The target is a DUF1433 domain-containing protein from Staphylococcus aureus, possibly just one domain of it. The site combines a helical face, where charged and nonpolar side chains mingle, with a short strand and its acidic flanking loops.

Target sequence: MLILGGIFLKMKYDEMKYYDEQKERIILFMKYNVKGFKEIQFEEQKENPMDGYSISGYINNDKKLSFTA

Starting antibody Fv: VH: EVQLQQSGAELVRPGALVKLSCKASGFTYTDYYIHWVKQRPEQGLEWIGRIHMKSGVAIYDPKFQGKASITADTSSNTAYLQLSSLTSEDTAVYYCARNDNGRITFGMDYWGQGTSVTVSS VL: DIQMTQSPASLSVSVGETVTITCRASENIFDFLAWYQQKQGKSPQLLVYAADRLADGVPSRFSGSGSGTQYSLKINSLQSEDFGNYYCQHVILSSPWTFGGGTKLEIK

Structures and outcomes here are all computed, and none has been checked by experiment. Numbering is sequential along each chain. Antibody residues are marked heavy or light, and unmarked residues belong to the target. Each mutant is made from the running best, initially the starting Fv.

## Mutant 1

The heavy A58I/G102D variant shows reduced predicted binding. Heavy G102 originally makes a backbone hydrogen bond with F42 in the strand, while heavy A58 only grazes Y13. The mutant cannot be placed reliably on the target. An aspartate may be unwelcome near the acidic loop, but either swap could be responsible.

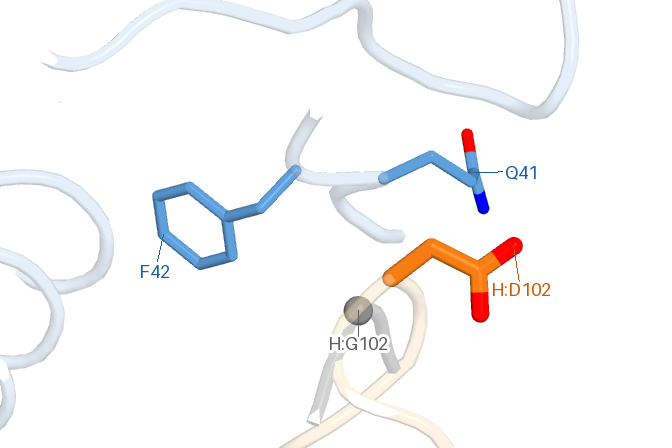
Heavy G102D near Q41 and F42, with the old side chain gray, the new one orange and target residues blue. Dashes in these pictures mark polar contacts in a single prediction; the text counts only contacts that most of the models share.

## Mutant 2

Heavy N101V/G102P is set against the running best, and its predicted binding is inferior. No dependable pose emerges. Valine cannot reproduce the side-chain hydrogen bond from heavy N101 to K23, and proline lacks a backbone NH, which could disturb the pairing with F42.

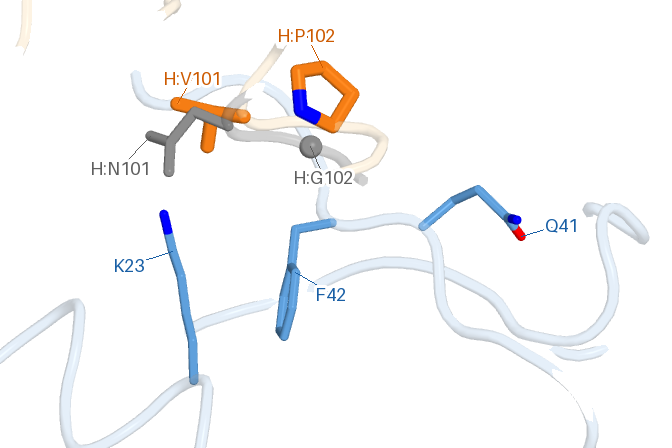
Heavy N101V/G102P with K23, Q41 and F42.

## Mutant 3

Provided heavy T30V/S55A is present, the binder's grip is expected to stay about the same. Heavy position 30 brushes E44 either way. Heavy A55 loses the serine's backbone hydrogen bond to K12, and heavy I104 slips off I27. That bond to K12 therefore seems dispensable.

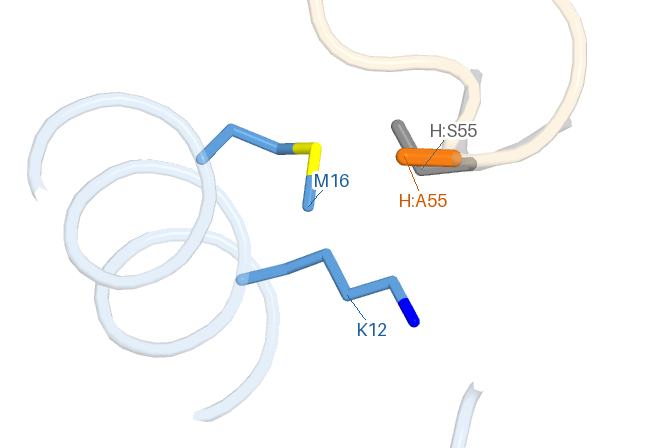
Heavy S55A with K12 and M16.

## Mutant 4

The variant combining heavy S55A/I104L with light F30L/S94L shows weaker modelled binding. Its placement is uncertain. Beforehand, heavy I104 sits against K23, I27 and F42, light F30 covers L28 and Y32, and light S94 hydrogen-bonds to E24. Heavy S55A is tolerated in mutant 3, so suspicion falls on the other swaps.

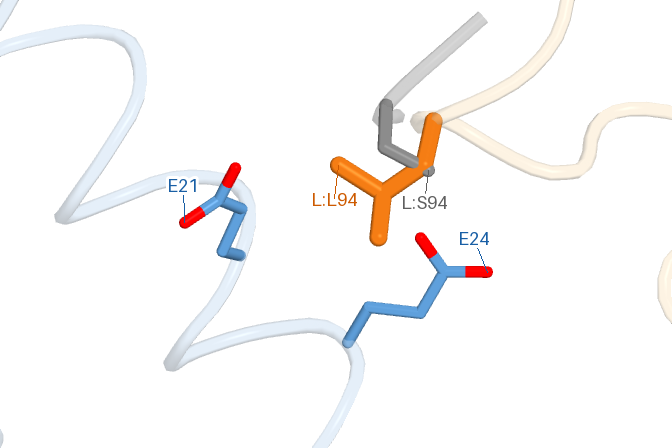
Light S94L with E21 and E24.

## Mutant 5

Set against the running best, heavy Y33I/S55I is about equal in predicted binding. Heavy I33 loses the tyrosine's hydrogen bond to D20, but heavy H52 picks up that partner. Heavy I55 trades its bond to K12 for nonpolar contact with K12 and M16, while heavy I59 leaves Y13. Gains and losses may cancel.

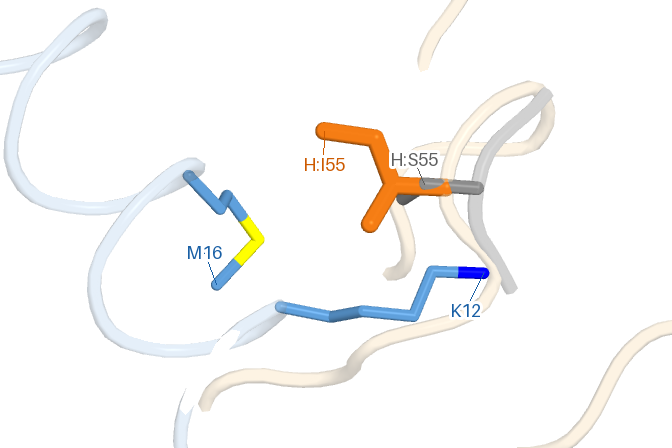
Heavy S55I with K12 and M16.

## Mutant 6

With light D31T/R53K present, the predicted grip holds roughly steady. Light T31 still touches K31 but has no salt bridge, and light K53 rests against K38 instead of bonding to its backbone. Light S94 also loses its backbone bond to E24. These polar contacts appear to contribute little.

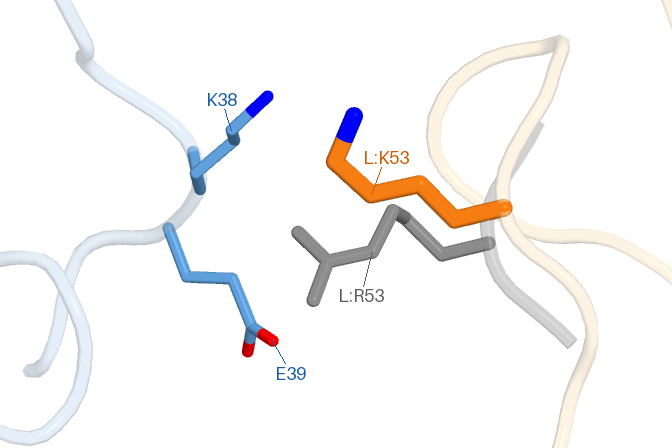
Light R53K with K38 and E39.

## Mutant 7

The heavy Y29S/S55Y variant shows improved predicted binding. Heavy S29 hydrogen-bonds to E44, which the tyrosine only skimmed. Heavy Y55 lies across K12, E15 and M16 and hydrogen-bonds to E15, so its ring and hydroxyl plausibly suit this partly greasy, partly charged patch. Heavy D31 gains a salt bridge to K23, while heavy R50 loses its bridge to D20 and heavy N101 a bond to K23. Both swaps are carried forward, their shares of the gain unknown.

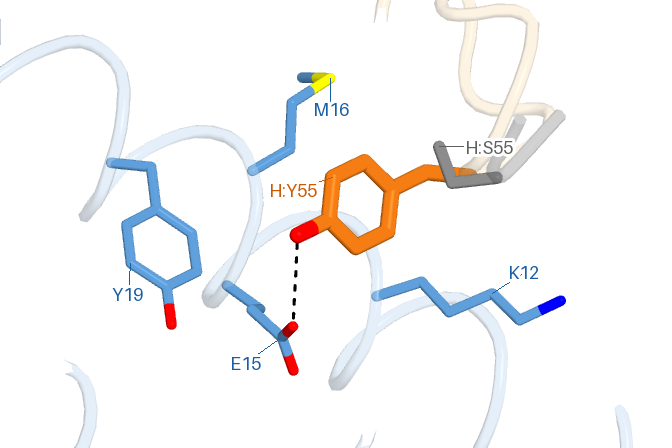
Heavy S55Y with K12, E15, M16 and Y19.

## Mutant 8

Compared with the running best, heavy K54R/G102N has superior predicted binding. Heavy R54 keeps the lysine's bond to the Q45 backbone and adds salt bridges to E44 and E47. Heavy N102 retains the backbone pairing with F42, leans on that residue and hydrogen-bonds to K23 and E44. A neutral amide can serve both charges, which may help here. Heavy D31, however, loses K23 and now sits near the like-charged E44. This mutant becomes the running best.

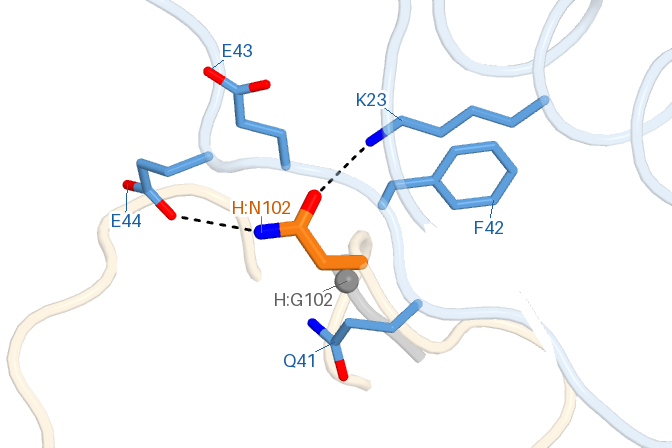
Heavy G102N with K23, Q41, F42, E43 and E44.

## Mutant 9

Provided heavy D31N and light F30Y/D31I/I92R are present, the binder's hold is predicted to tighten. Heavy N31 removes the like-charge pairing with E44 and hydrogen-bonds to Q45. Light R92 forms a salt bridge with E24, which the isoleucine hardly reached. Light I31 gives up the bridge to K31 for nonpolar contact with I27 and K31, and light Y30 keeps L28 but not Y32. Heavy N102 loses its bond to K23. Better charge matching is a plausible explanation, though no swap is tested alone. All four are kept.

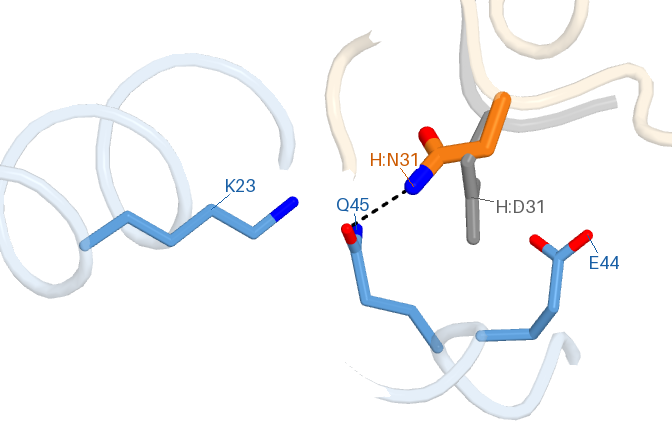
Heavy D31N with K23, E44 and Q45.

## Mutant 10

The variant with heavy Y33F/Y55F/I104F and light F32Q shows sharply reduced predicted binding. No trustworthy complex is obtained. The swaps remove the hydroxyls through which heavy Y33 reaches D20 and heavy Y55 reaches E15 and Q45. They also alter heavy I104 and light F32, which both cover E24 and I27, so the cause cannot be localized.

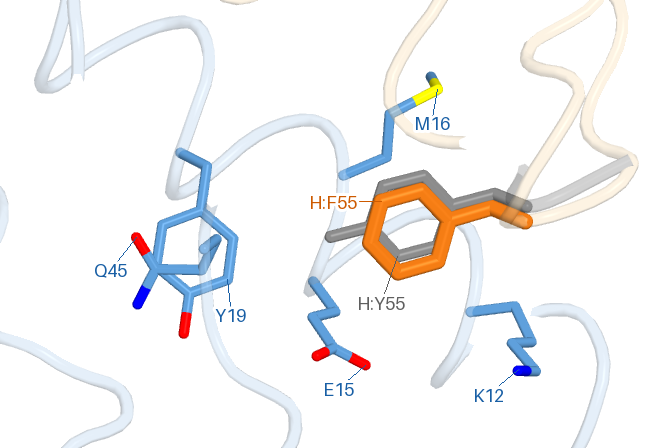
Heavy Y55F with K12, E15, M16, Y19 and Q45.

## Mutant 11

Light Y30F/Y49A is set against the running best, and its modelled binding is inferior. Either ring at light position 30 meets L28. Light A49, in the framework, loses the tyrosine's hydrogen bond to E39, and light R53 shifts from K38 to E39. The missing bond is the likelier cause.

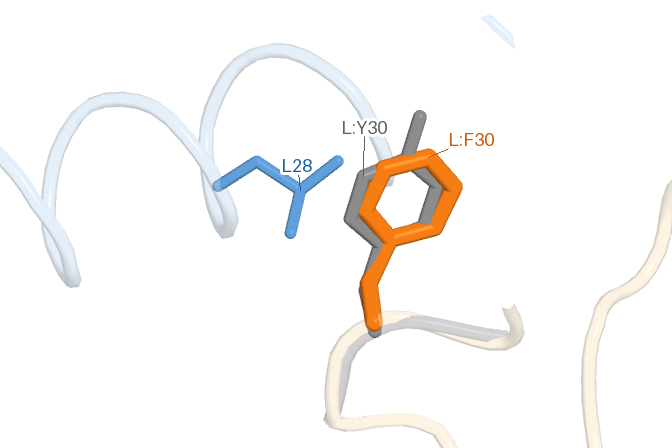
Light Y30F with L28.

## Mutant 12

With heavy V57G and light R92N present, the hold is expected to loosen greatly. Heavy V57 nestles among K12, Y13 and M16, whereas glycine only grazes Y13. Light N92 cannot keep the salt bridge to E24. Heavy Y55 also leaves E15 and heavy I59 leaves Y13, suggesting that the damage spreads through heavy CDR2.

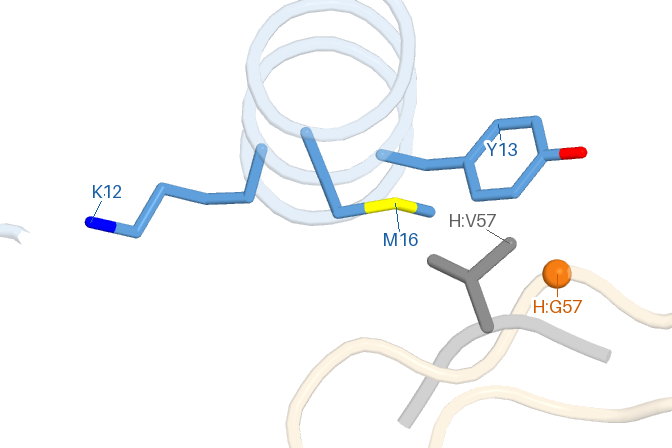
Heavy V57G with K12, Y13 and M16.

## Mutant 13

The heavy Y33N plus light F32N variant shows much poorer predicted binding. Heavy N33 loses both M16 and D20. Light N32 scarcely reaches E24, where the phenylalanine covered E24, I27 and L28. Small amides probably leave this stretch of helix poorly covered.

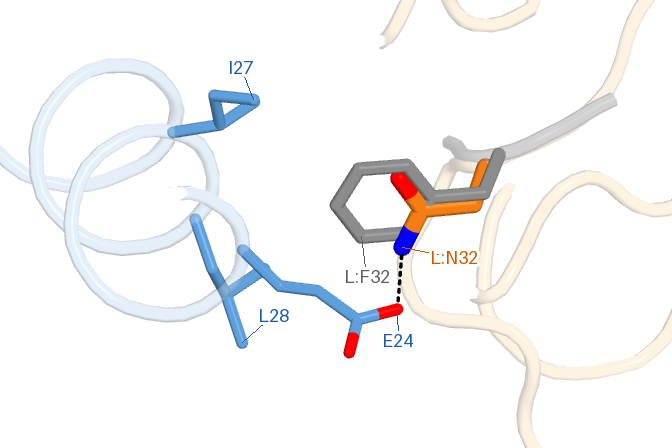
Light F32N with E24, I27 and L28.

## Mutant 14

Against the running best, heavy Y33V with light Y49Q/R92I/S94N is far inferior in predicted binding. The pose is unresolved. The replaced residues include the partners of D20 (heavy Y33), E39 (light Y49) and E24 (light R92), while light S94 is by now marginal. Disturbing these acid partners together may be too costly.

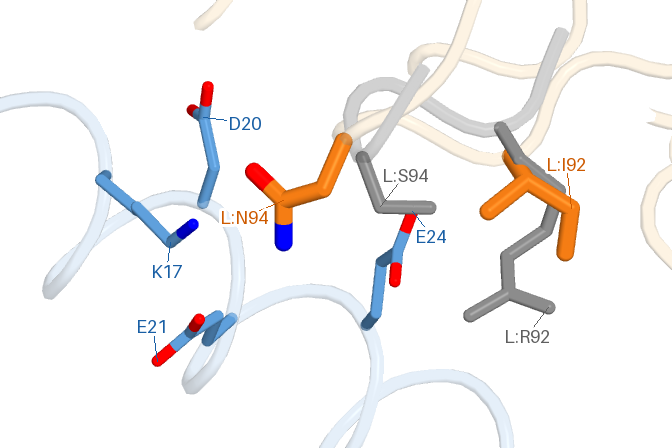
Light R92I/S94N with K17, D20, E21 and E24.

## Mutant 15

Provided heavy V57F and light F32H/D52Q/V91N are present, the predicted grip barely changes. Heavy F57 keeps the valine's partners and adds L9, but heavy I59 loses Y13 and M16, and heavy Y33 loses M16. Light H32 retains only I27, and light positions 52 and 91 remain peripheral. The added reach may offset the losses. The running best stands.

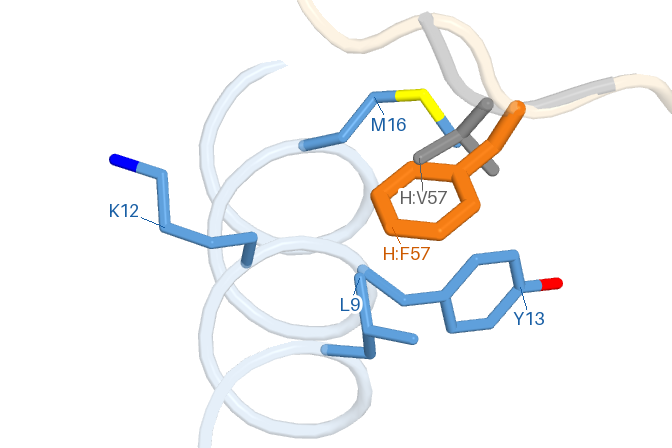
Heavy V57F with L9, K12, Y13 and M16.

## Mutant 16

The heavy Y33A/I104Y variant shows greatly reduced modelled binding. Heavy A33 reaches neither M16 nor D20. Heavy Y104 keeps I27 and gains a backbone bond with I40, but abandons K23 and E24. Hydrogen bonds from heavy S29, Y55 and N101 also vanish, hinting that the heavy chain sits differently.

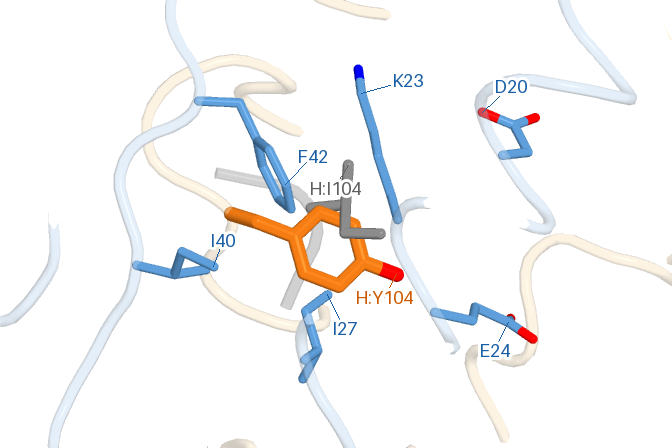
Heavy I104Y with D20, K23, E24, I27, I40 and F42.

## Mutant 17

Set against the running best, heavy S29K/N31Y/Y55N with light I31W has far inferior predicted binding. Heavy K29 and Y31 lose the bonds to E44 and Q45, and heavy N55 merely brushes M16. Light W31 trades I27 for L28 and Y32. New salt bridges from heavy R50 to D20 and heavy R103 to E39 apparently cannot compensate.

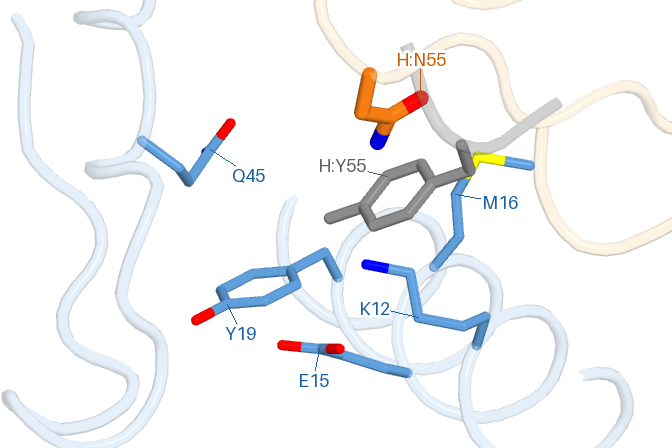
Heavy Y55N with K12, E15, M16, Y19 and Q45.

## Mutant 18

With heavy N31K/V57W present, the hold is predicted to loosen markedly. Heavy K31 rests against E44 without a salt bridge and loses the bond to Q45. Heavy W57 touches the same residues as valine, yet heavy Y55 loses its bond to E15, heavy Y33 leaves M16 and heavy S29 releases E44. Tryptophan may crowd its neighbors, but the lysine could equally be at fault.

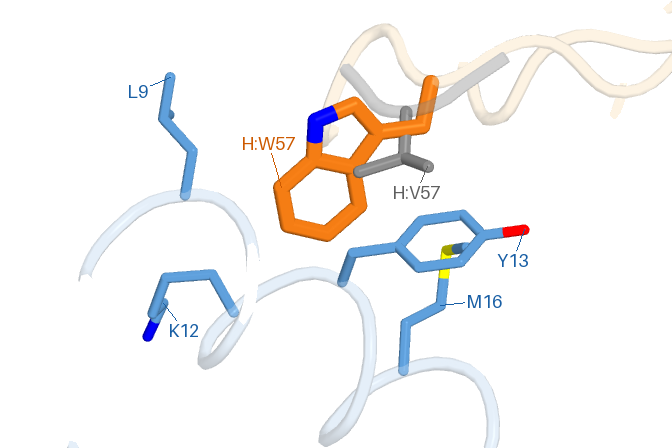
Heavy V57W with L9, K12, Y13 and M16.

## What the target wants

The overall best is mutant 9, carrying heavy Y29S/D31N/K54R/S55Y/G102N and light F30Y/D31I/I92R. Its predicted binding is far better than the start's, with moderate confidence in the interface.

Final Fv: VH: EVQLQQSGAELVRPGALVKLSCKASGFTSTNYYIHWVKQRPEQGLEWIGRIHMRYGVAIYDPKFQGKASITADTSSNTAYLQLSSLTSEDTAVYYCARNDNNRITFGMDYWGQGTSVTVSS VL: DIQMTQSPASLSVSVGETVTITCRASENIYIFLAWYQQKQGKSPQLLVYAADRLADGVPSRFSGSGSGTQYSLKINSLQSEDFGNYYCQHVRLSSPWTFGGGTKLEIK

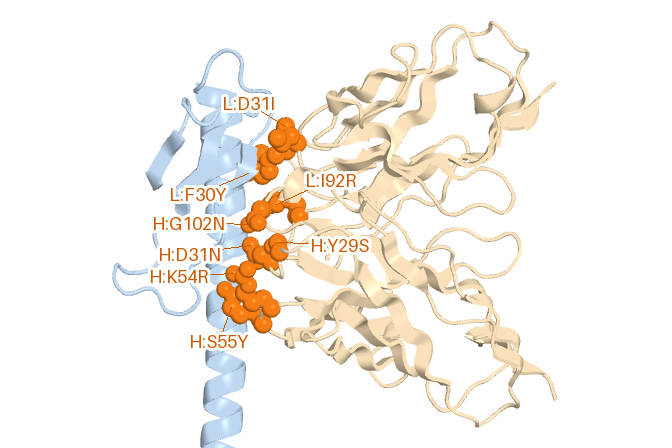
The final complex, with the target pale blue, the binder pale orange and side chains that differ from the start as orange spheres.

The predictions favor nonpolar cover along the helical face. Around K12, Y13 and M16, that means tyrosine at heavy 55 and valine or perhaps phenylalanine at heavy 57. Around I27 and L28, it means isoleucine at heavy 104 and light 31, and rings at light 30 and 32.

They also favor donors and positive charge facing the acids: heavy Y33 at D20, light R92 at E24, light Y49 at E39, and heavy S29 and R54 at E44. Neutral asparagines suit heavy 31, beside Q45, and heavy 102, whose backbone pairs with F42.

Avoid acids near E44, proline at heavy 102, glycine or tryptophan at heavy 57, small amides at light 32 and replacements for heavy I104. Heavy Y33 is best kept, although one early mutant tolerates its loss. Because every mutant combines swaps, these single-position preferences remain inferences.